# An antibody Fv against plant small nuclear ribonucleoprotein G

The target is small nuclear ribonucleoprotein G from Viridiplantae.

Target sequence: MSRSGQPPDLKKYMDKQLQIKLNANRLVTGTLRGFDQFMNLVIDNTVEVNGNDKNEIGMVVIRGNSVVTIEALEPVARPQQ

Starting Fv, numbered sequentially along each chain: VH: QVQLQESGPGLVKPSETLSLTCTVSGFSISDDQWHWVRQAPGKGLEWLGVIEGDGQTLYNTPFTSRLTISVDTSKNQFSLKLSSVTAADTAVYYCARSYGVSIDHWGQGTLVTVSS VL: EIVLTQSPDFQSVTPKEKVTITCRASQSVFLLLHWYQQKPDQSPKLLIKHARKLASGIPSRFSGSGSGTDFTLTINSLEAEDAATYYCQQNHDDPYTFGQGTKLEIK

Predicted complex (target, then binder):
Amino acid sequence: MSRSGQPPDLKKYMDKQLQIKLNANRLVTGTLRGFDQFMNLVIDNTVEVNGNDKNEIGMVVIRGNSVVTIEALEPVARPQQ
Amino acid sequence: QVQLQESGPGLVKPSETLSLTCTVSGFSISDDQWHWVRQAPGKGLEWLGVIEGDGQTLYNTPFTSRLTISVDTSKNQFSLKLSSVTAADTAVYYCARSYGVSIDHWGQGTLVTVSS
Amino acid sequence: EIVLTQSPDFQSVTPKEKVTITCRASQSVFLLLHWYQQKPDQSPKLLIKHARKLASGIPSRFSGSGSGTDFTLTINSLEAEDAATYYCQQNHDDPYTFGQGTKLEIK
């Protein structure tokens, strides 16, 4: 997934609990604490879900090229587009 | 182990093009982000731009008309061309790698002097 | 363009003392603020990533704090080898920018 003409507006998701689907059907949840122009994400209080197991992995950087979807688990303004 | 090595002429005449190559060893250039940063003598660090392995770039605003960064994945190299140079472009030029959000590896740097 | 302003520009310091260096961003960079150390005639070296995390191989006397616009690098017990110039850098928004640097010298 290469960038489009403009990155998604992630500012609305700052400090919100997110569910992030990664490549290979991996799933994490955590709080968005920062992002860059390549959609690299700084996520805190991160939990990785492996079937029935949930692993707490703290603060991590999620590589933008690994992200399939991002979903807010809290109310946020709906992004345009 | 990732190692980065800058190469290119150390002396460039005004109005000509400064051309540098960074050779990366110990890791595939197709992953990660690859930066050029320079430092004029006695001055601070100035970010020039970044390229991803897929060729996408971001350039610092004053350089958008003069700067080209490119990648050659078959040689595991990325390069810088800065056209129309002046004495103000005299600096140590560093190539660097970032993984995630921070620059974690830097080349040794090469001094390029712009002089007649 | 996000301007990073460091304070102080220069400090003469005594070994064993605590040193703090600040970096103020002209607008929020959230946690996308990093610290580098540069000794004379050497390349920069990453010290602190995303504001607060110590980079691999860096002594625990270094630490970082802050978020948003106000950030601090701390050296808890200064050693002679810590004499260097320190830079903050943001990559939240293009162009990526560095602070002007803080030079530490040993008294």

All structures and binding outcomes here are computed predictions, not measurements.

## The heavy chain around target Phe38

Heavy Asp32Glu + heavy Leu58Lys is predicted to be deleterious relative to the starting template. Heavy Asp32, in CDR-H1, forms a salt bridge with target Arg63, and heavy Leu58, in CDR-H2, rests against target Phe38. The mutant cannot be placed reliably on the target, so the longer acid, the new charge beside an aromatic ring, or both could be responsible. Neither edit is kept.

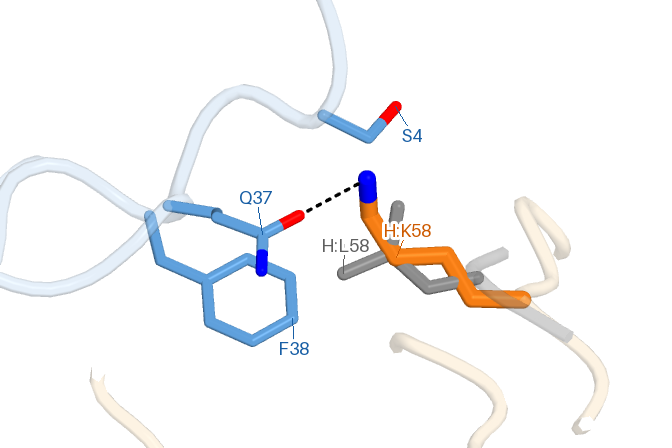
Heavy Leu58Lys near target Ser4, Gln37 and Phe38, with the old side chain gray, the new one orange and target residues blue. Dashes in these pictures mark polar contacts in a single prediction; some don't hold up in repeat predictions, and the text doesn't count them.

Heavy Glu52Pro + light Phe30Trp is superior by the score and becomes the template. Both positions keep their partners: heavy 52 touches target Phe38, and light 30, in CDR-L1, touches target Met14. Heavy Val101 also gains contact with target Asn40 and Val42. A larger ring may cover the methionine better, but the two edits' contributions are not separated.

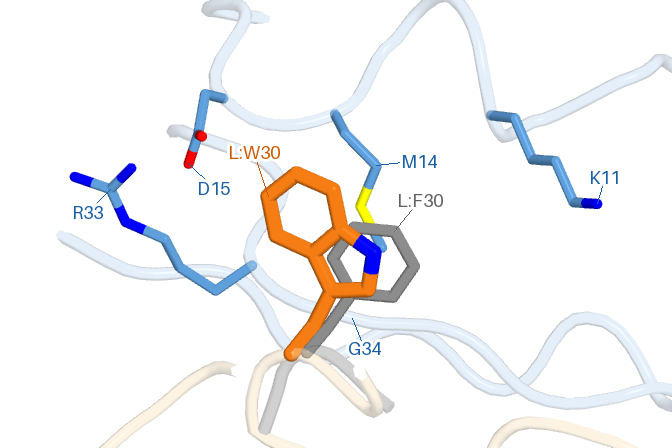
Light Phe30Trp with target Lys11, Met14, Asp15, Arg33 and Gly34.

Heavy Val50Trp is predicted to diminish binding sharply. This CDR-H2 valine lies against target Phe38, and with tryptophan no dependable binding arrangement emerges. The space beside the target's ring probably accommodates a small branched side chain but not an indole. Valine stays.

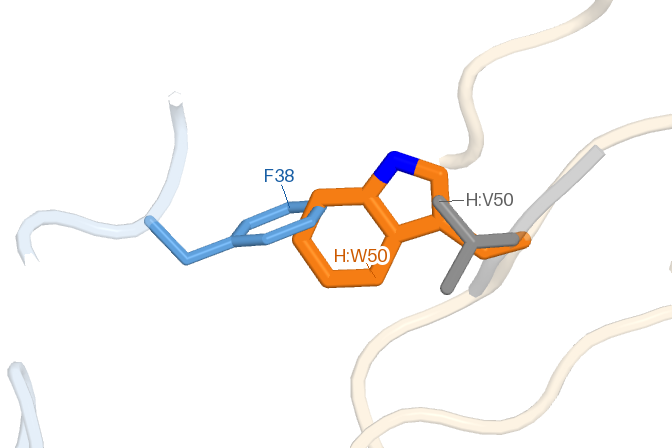
Heavy Val50Trp beside target Phe38, with the mutant laid onto the template's pose.

## Loops facing target Met59, Val61 and Arg63

Light His50Leu, in CDR-L2, is inferior by the score and is dropped. Histidine spans target Val42, Met59 and Val61, whereas leucine reaches only the first two. Some contacts appear elsewhere, including a hydrogen bond from light Lys53 to the target Met59 backbone, but heavy Val101 loses target Asn40 and Val42, and light Leu31 loses its backbone bond with target Arg33. A flat ring seems to fit this patch better than a more hydrophobic branched chain.

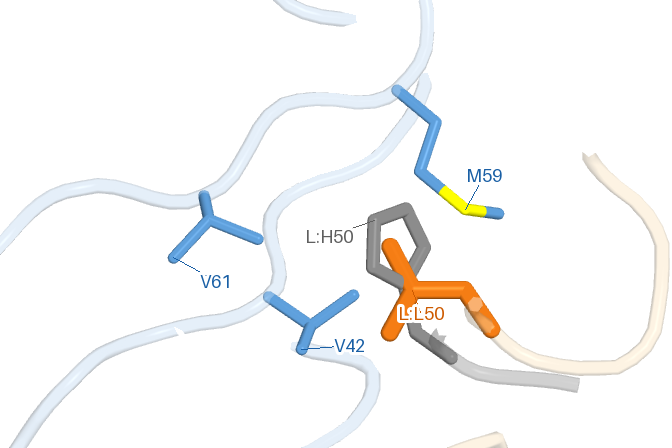
Light His50Leu with target Val42, Met59 and Val61.

Heavy Gly100Leu + light Trp30Tyr is predicted to be strongly deleterious. In the template, the backbone of heavy Gly100, in CDR-H3, hydrogen-bonds to target Asn40, while light Trp30 covers target Met14. The mutant's placement is too uncertain to show which change does the harm, and both are discarded.

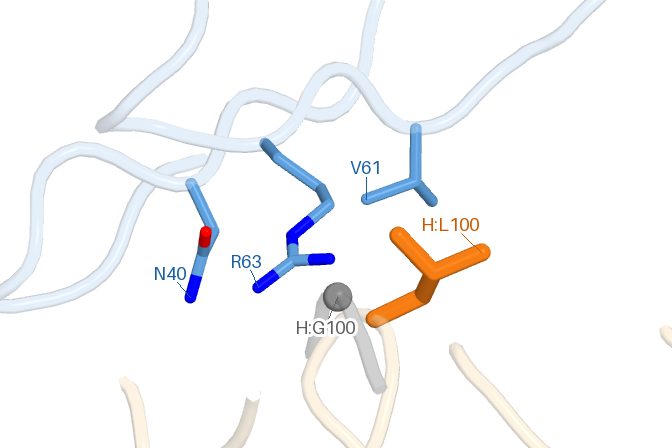
Heavy Gly100Leu with target Asn40, Val61 and Arg63.

Heavy Gly100Tyr alone is far inferior by the score. The template's backbone bond to target Asn40 gives way to a complex that cannot be modelled with confidence. A bulky residue here is thus enough for a large penalty, perhaps through crowding or a changed loop shape. Glycine stays.

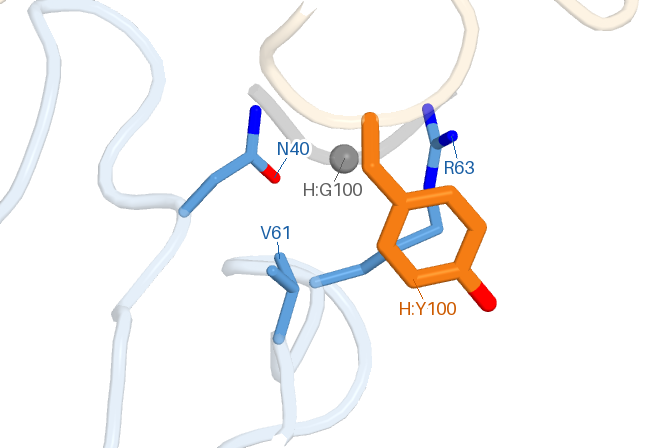
Heavy Gly100Tyr with target Asn40, Val61 and Arg63.

Heavy Asp31Ser, in CDR-H1, is predicted to be neutral. Aspartate hydrogen-bonds to target Arg63 through its backbone, while serine only grazes that residue, and light Trp30 picks up target Asp15. The lost bond appears either minor or compensated. The template is unchanged.

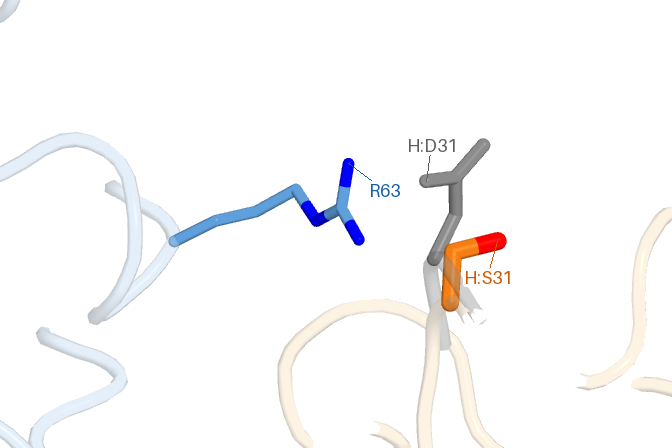
Heavy Asp31Ser beside target Arg63.

Light Leu31Glu is predicted to diminish binding and is not kept. This CDR-L1 position retains its backbone bond and packing with target Arg33 but loses target Met59. Light Arg52 now touches that methionine and forms a salt bridge with target Asp44, which apparently does not make up for the leucine's nonpolar contact.

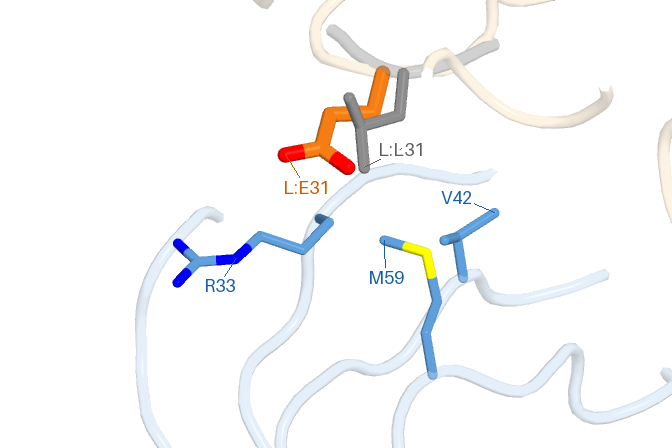
Light Leu31Glu with target Arg33, Val42 and Met59.

By the score, heavy Gly100Asn is inferior to the template. Asparagine touches target Val61 and hydrogen-bonds to target Arg63, but the backbone bond to target Asn40 disappears, as does the contact of heavy Val101 with target Val42. Even a modest side chain seems to unseat the loop, so glycine is retained.

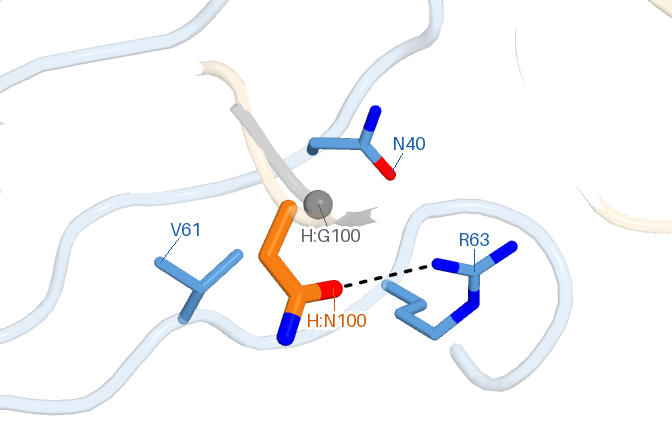
Heavy Gly100Asn with target Asn40, Val61 and Arg63.

## CDR-L3 and target Gln37

Light Asp94Leu is predicted to boost binding and joins the template. Aspartate scarcely reaches target Gln37, whereas leucine settles against it. Light Tyr96 also gains packing with that glutamine, and light Trp30 with target Asp15. Glutamine has methylene groups below its polar tip, which may explain why a nonpolar neighbour suits it.

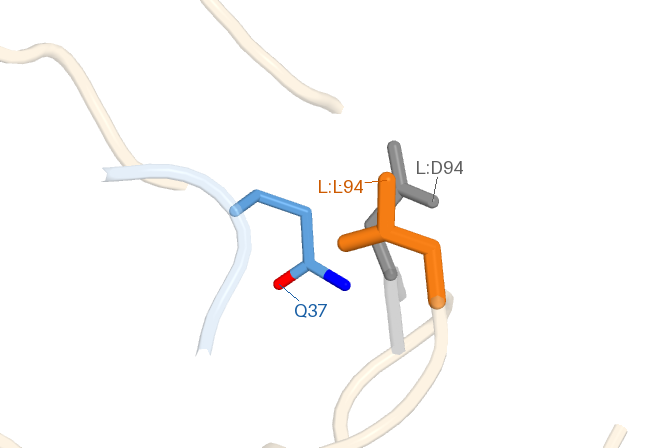
Light Asp94Leu beside target Gln37.

Light Tyr96Leu is predicted to be deleterious. Tyrosine both hydrogen-bonds to target Gln37 and lies against it; leucine, shorter and without a hydroxyl, makes no lasting target contact. A new bond from the light Asn91 backbone to the same glutamine seems an insufficient substitute, and tyrosine stays.

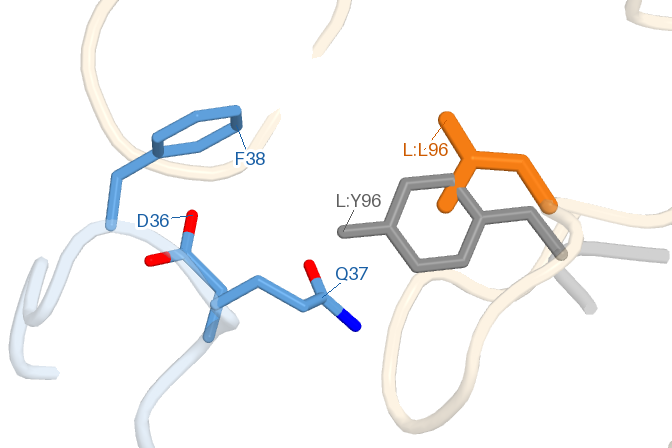
Light Tyr96Leu with target Asp36, Gln37 and Phe38.

Light Trp30Gln + light Tyr96Thr is markedly inferior by the score and is set aside. The glutamine keeps target Met14 and trades target Asp15 for Gly34 and Phe35, bonding to the latter's backbone. The threonine loses target Gln37. Light Asn91 gains a bond to target Asp36, but heavy Leu58, heavy Val101 and light Leu31 each lose an interaction. Removing the tyrosine probably contributes, given the previous mutant, though its share is unknown.

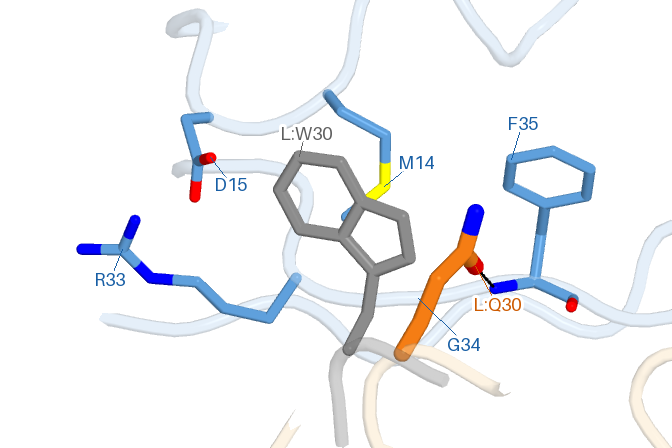
Light Trp30Gln with target Met14, Asp15, Arg33, Gly34 and Phe35.

## Heavy loops near target Asp36, Phe38 and Arg63

Heavy Ser98Gln, in CDR-H3, is predicted to be beneficial and is carried forward. Serine has no consistent target partner, while glutamine hydrogen-bonds to target Asp36. Its extra length plausibly brings an amide donor within reach of the carboxylate. The backbone of heavy Asp31 also gains a bond to target Asn65.

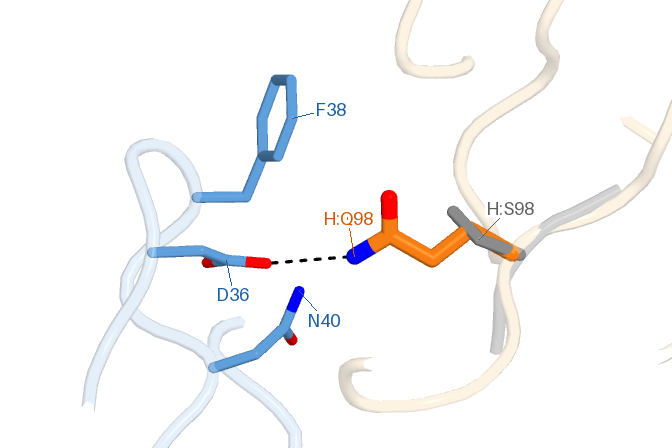
Heavy Ser98Gln with target Asp36, Phe38 and Asn40.

Heavy Tyr99Ala is about level with the template by the score. Tyrosine lies against target Arg63, and alanine gives up that contact. Heavy Arg97 also comes close to the same arginine, bringing like charges together. The contacts do not explain why this costs so little. The template keeps tyrosine.

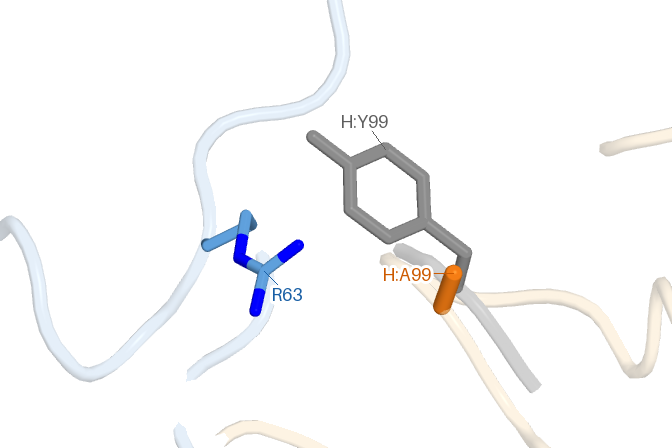
Heavy Tyr99Ala beside target Arg63.

Heavy Pro52Asp is predicted to be neutral and is not adopted. Both residues touch target Phe38, so proline does not appear essential. This hints that light Phe30Trp mattered more in the earlier pair, although aspartate is not the original glutamate and the template has since changed.

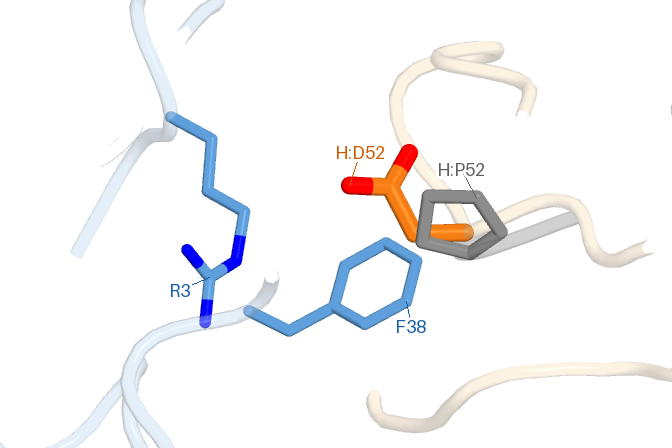
Heavy Pro52Asp with target Arg3 and Phe38.

## Light loops along target Arg33 to Gln37

Light Leu32Tyr is predicted to diminish binding greatly. This CDR-L1 leucine sits on target Gly34 and Phe35, in a strand. The mutant docks differently, with tyrosine bonding to target Thr29 and touching target Lys54. The larger ring probably does not fit the original site, and leucine is retained.

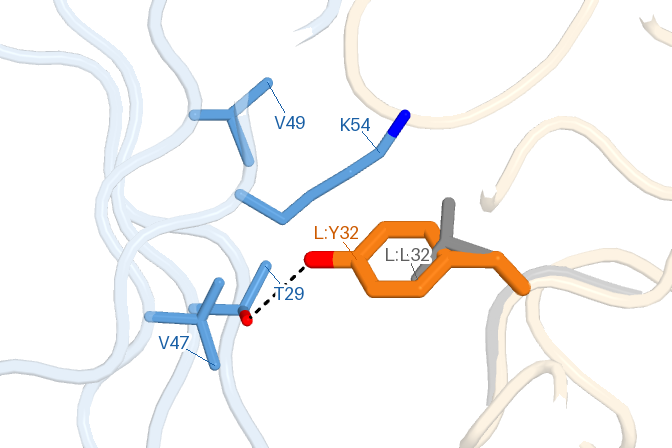
Light Leu32Tyr with target Thr29, Val47, Val49 and Lys54, with the old binder laid onto the new pose.

Light Leu31Gly is inferior by the score. The backbone bond with target Arg33 survives, but packing against that arginine and target Met59 is gone. Light Arg52 again pairs with target Asp44 without rescuing the result. Glutamate and glycine both forfeit the methionine contact, suggesting that it is part of leucine's value. Leucine stays.

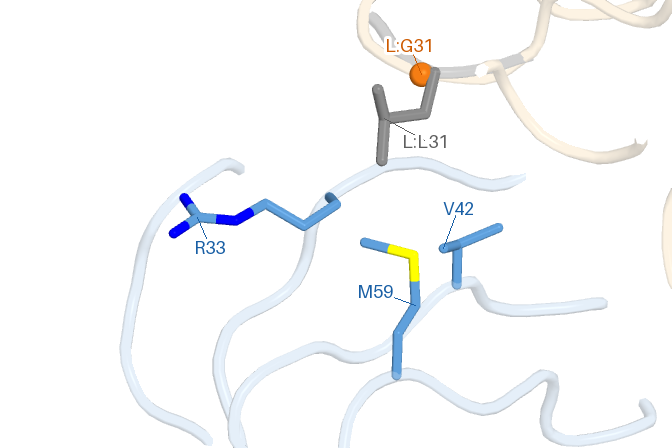
Light Leu31Gly with target Arg33, Val42 and Met59.

Light Asn91His + light Leu94Phe, both in CDR-L3, is predicted to be highly deleterious and is rejected. Asparagine only brushes target Phe35, Asp36 and Gln37, whereas histidine presses against the aspartate; phenylalanine keeps leucine's contact with target Gln37. Meanwhile, heavy Leu58 loses target Gln37 and light Leu32 loses target Phe35. Added bulk may displace these neighbours, but neither edit can be singled out.

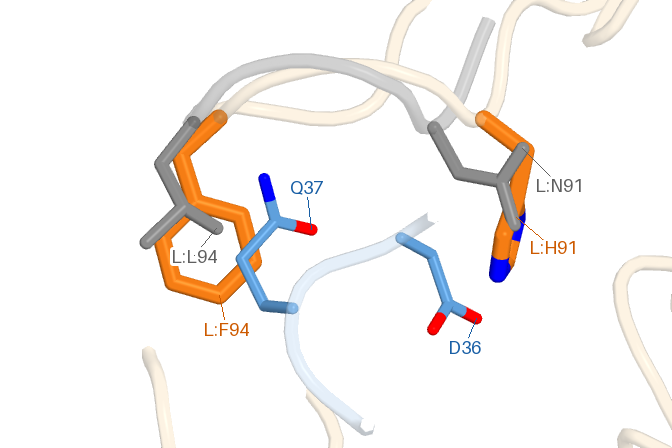
Light Asn91His + light Leu94Phe with target Asp36 and Gln37.

## The whole interface

The best design carries heavy Glu52Pro + heavy Ser98Gln + light Phe30Trp + light Asp94Leu. It is far superior to the start by the score, and its interface is predicted with confidence.

Final Fv: VH: QVQLQESGPGLVKPSETLSLTCTVSGFSISDDQWHWVRQAPGKGLEWLGVIPGDGQTLYNTPFTSRLTISVDTSKNQFSLKLSSVTAADTAVYYCARQYGVSIDHWGQGTLVTVSS VL: EIVLTQSPDFQSVTPKEKVTITCRASQSVWLLLHWYQQKPDQSPKLLIKHARKLASGIPSRFSGSGSGTDFTLTINSLEAEDAATYYCQQNHDLPYTFGQGTKLEIK

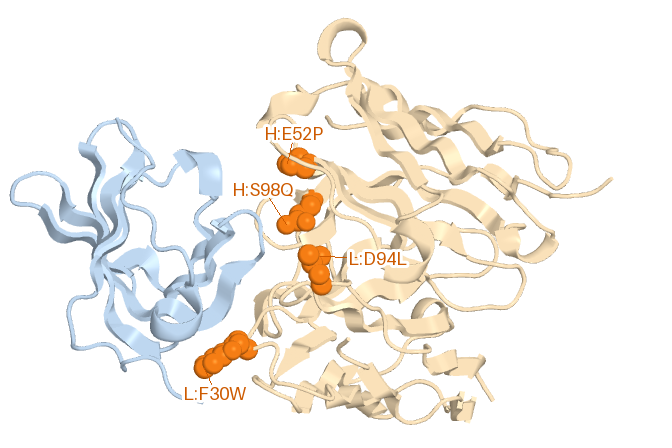
The final complex, with the target pale blue, the binder pale orange and side chains that differ from the start as orange spheres.

The predictions favor a binder that closely follows the target from Arg33 to Asn40 and covers the nonpolar patch of target Val42, Met59 and Val61. On the light chain, they favor a large aromatic at 30 for target Met14, leucines at 31 and 32 along the strand, and histidine at 50 over the patch. Target Gln37 is best served by nonpolar light Leu94 together with the ring and hydroxyl of light Tyr96.

On the heavy chain, they favor compact Val50 beside target Phe38, a long hydrogen-bond donor at 98 for target Asp36, and glycine at 100 for the backbone bond to target Asn40. Heavy Asp32 and Leu58 look worth keeping, though they are tested only together, while heavy 31, 52 and 99 each tolerate a substitution. The changes to avoid, by these predictions, are large rings at heavy 50 or light 32, a side chain at heavy 100, enlarging light 91 and 94 together, and removing the side-chain contacts of light 31 or 96.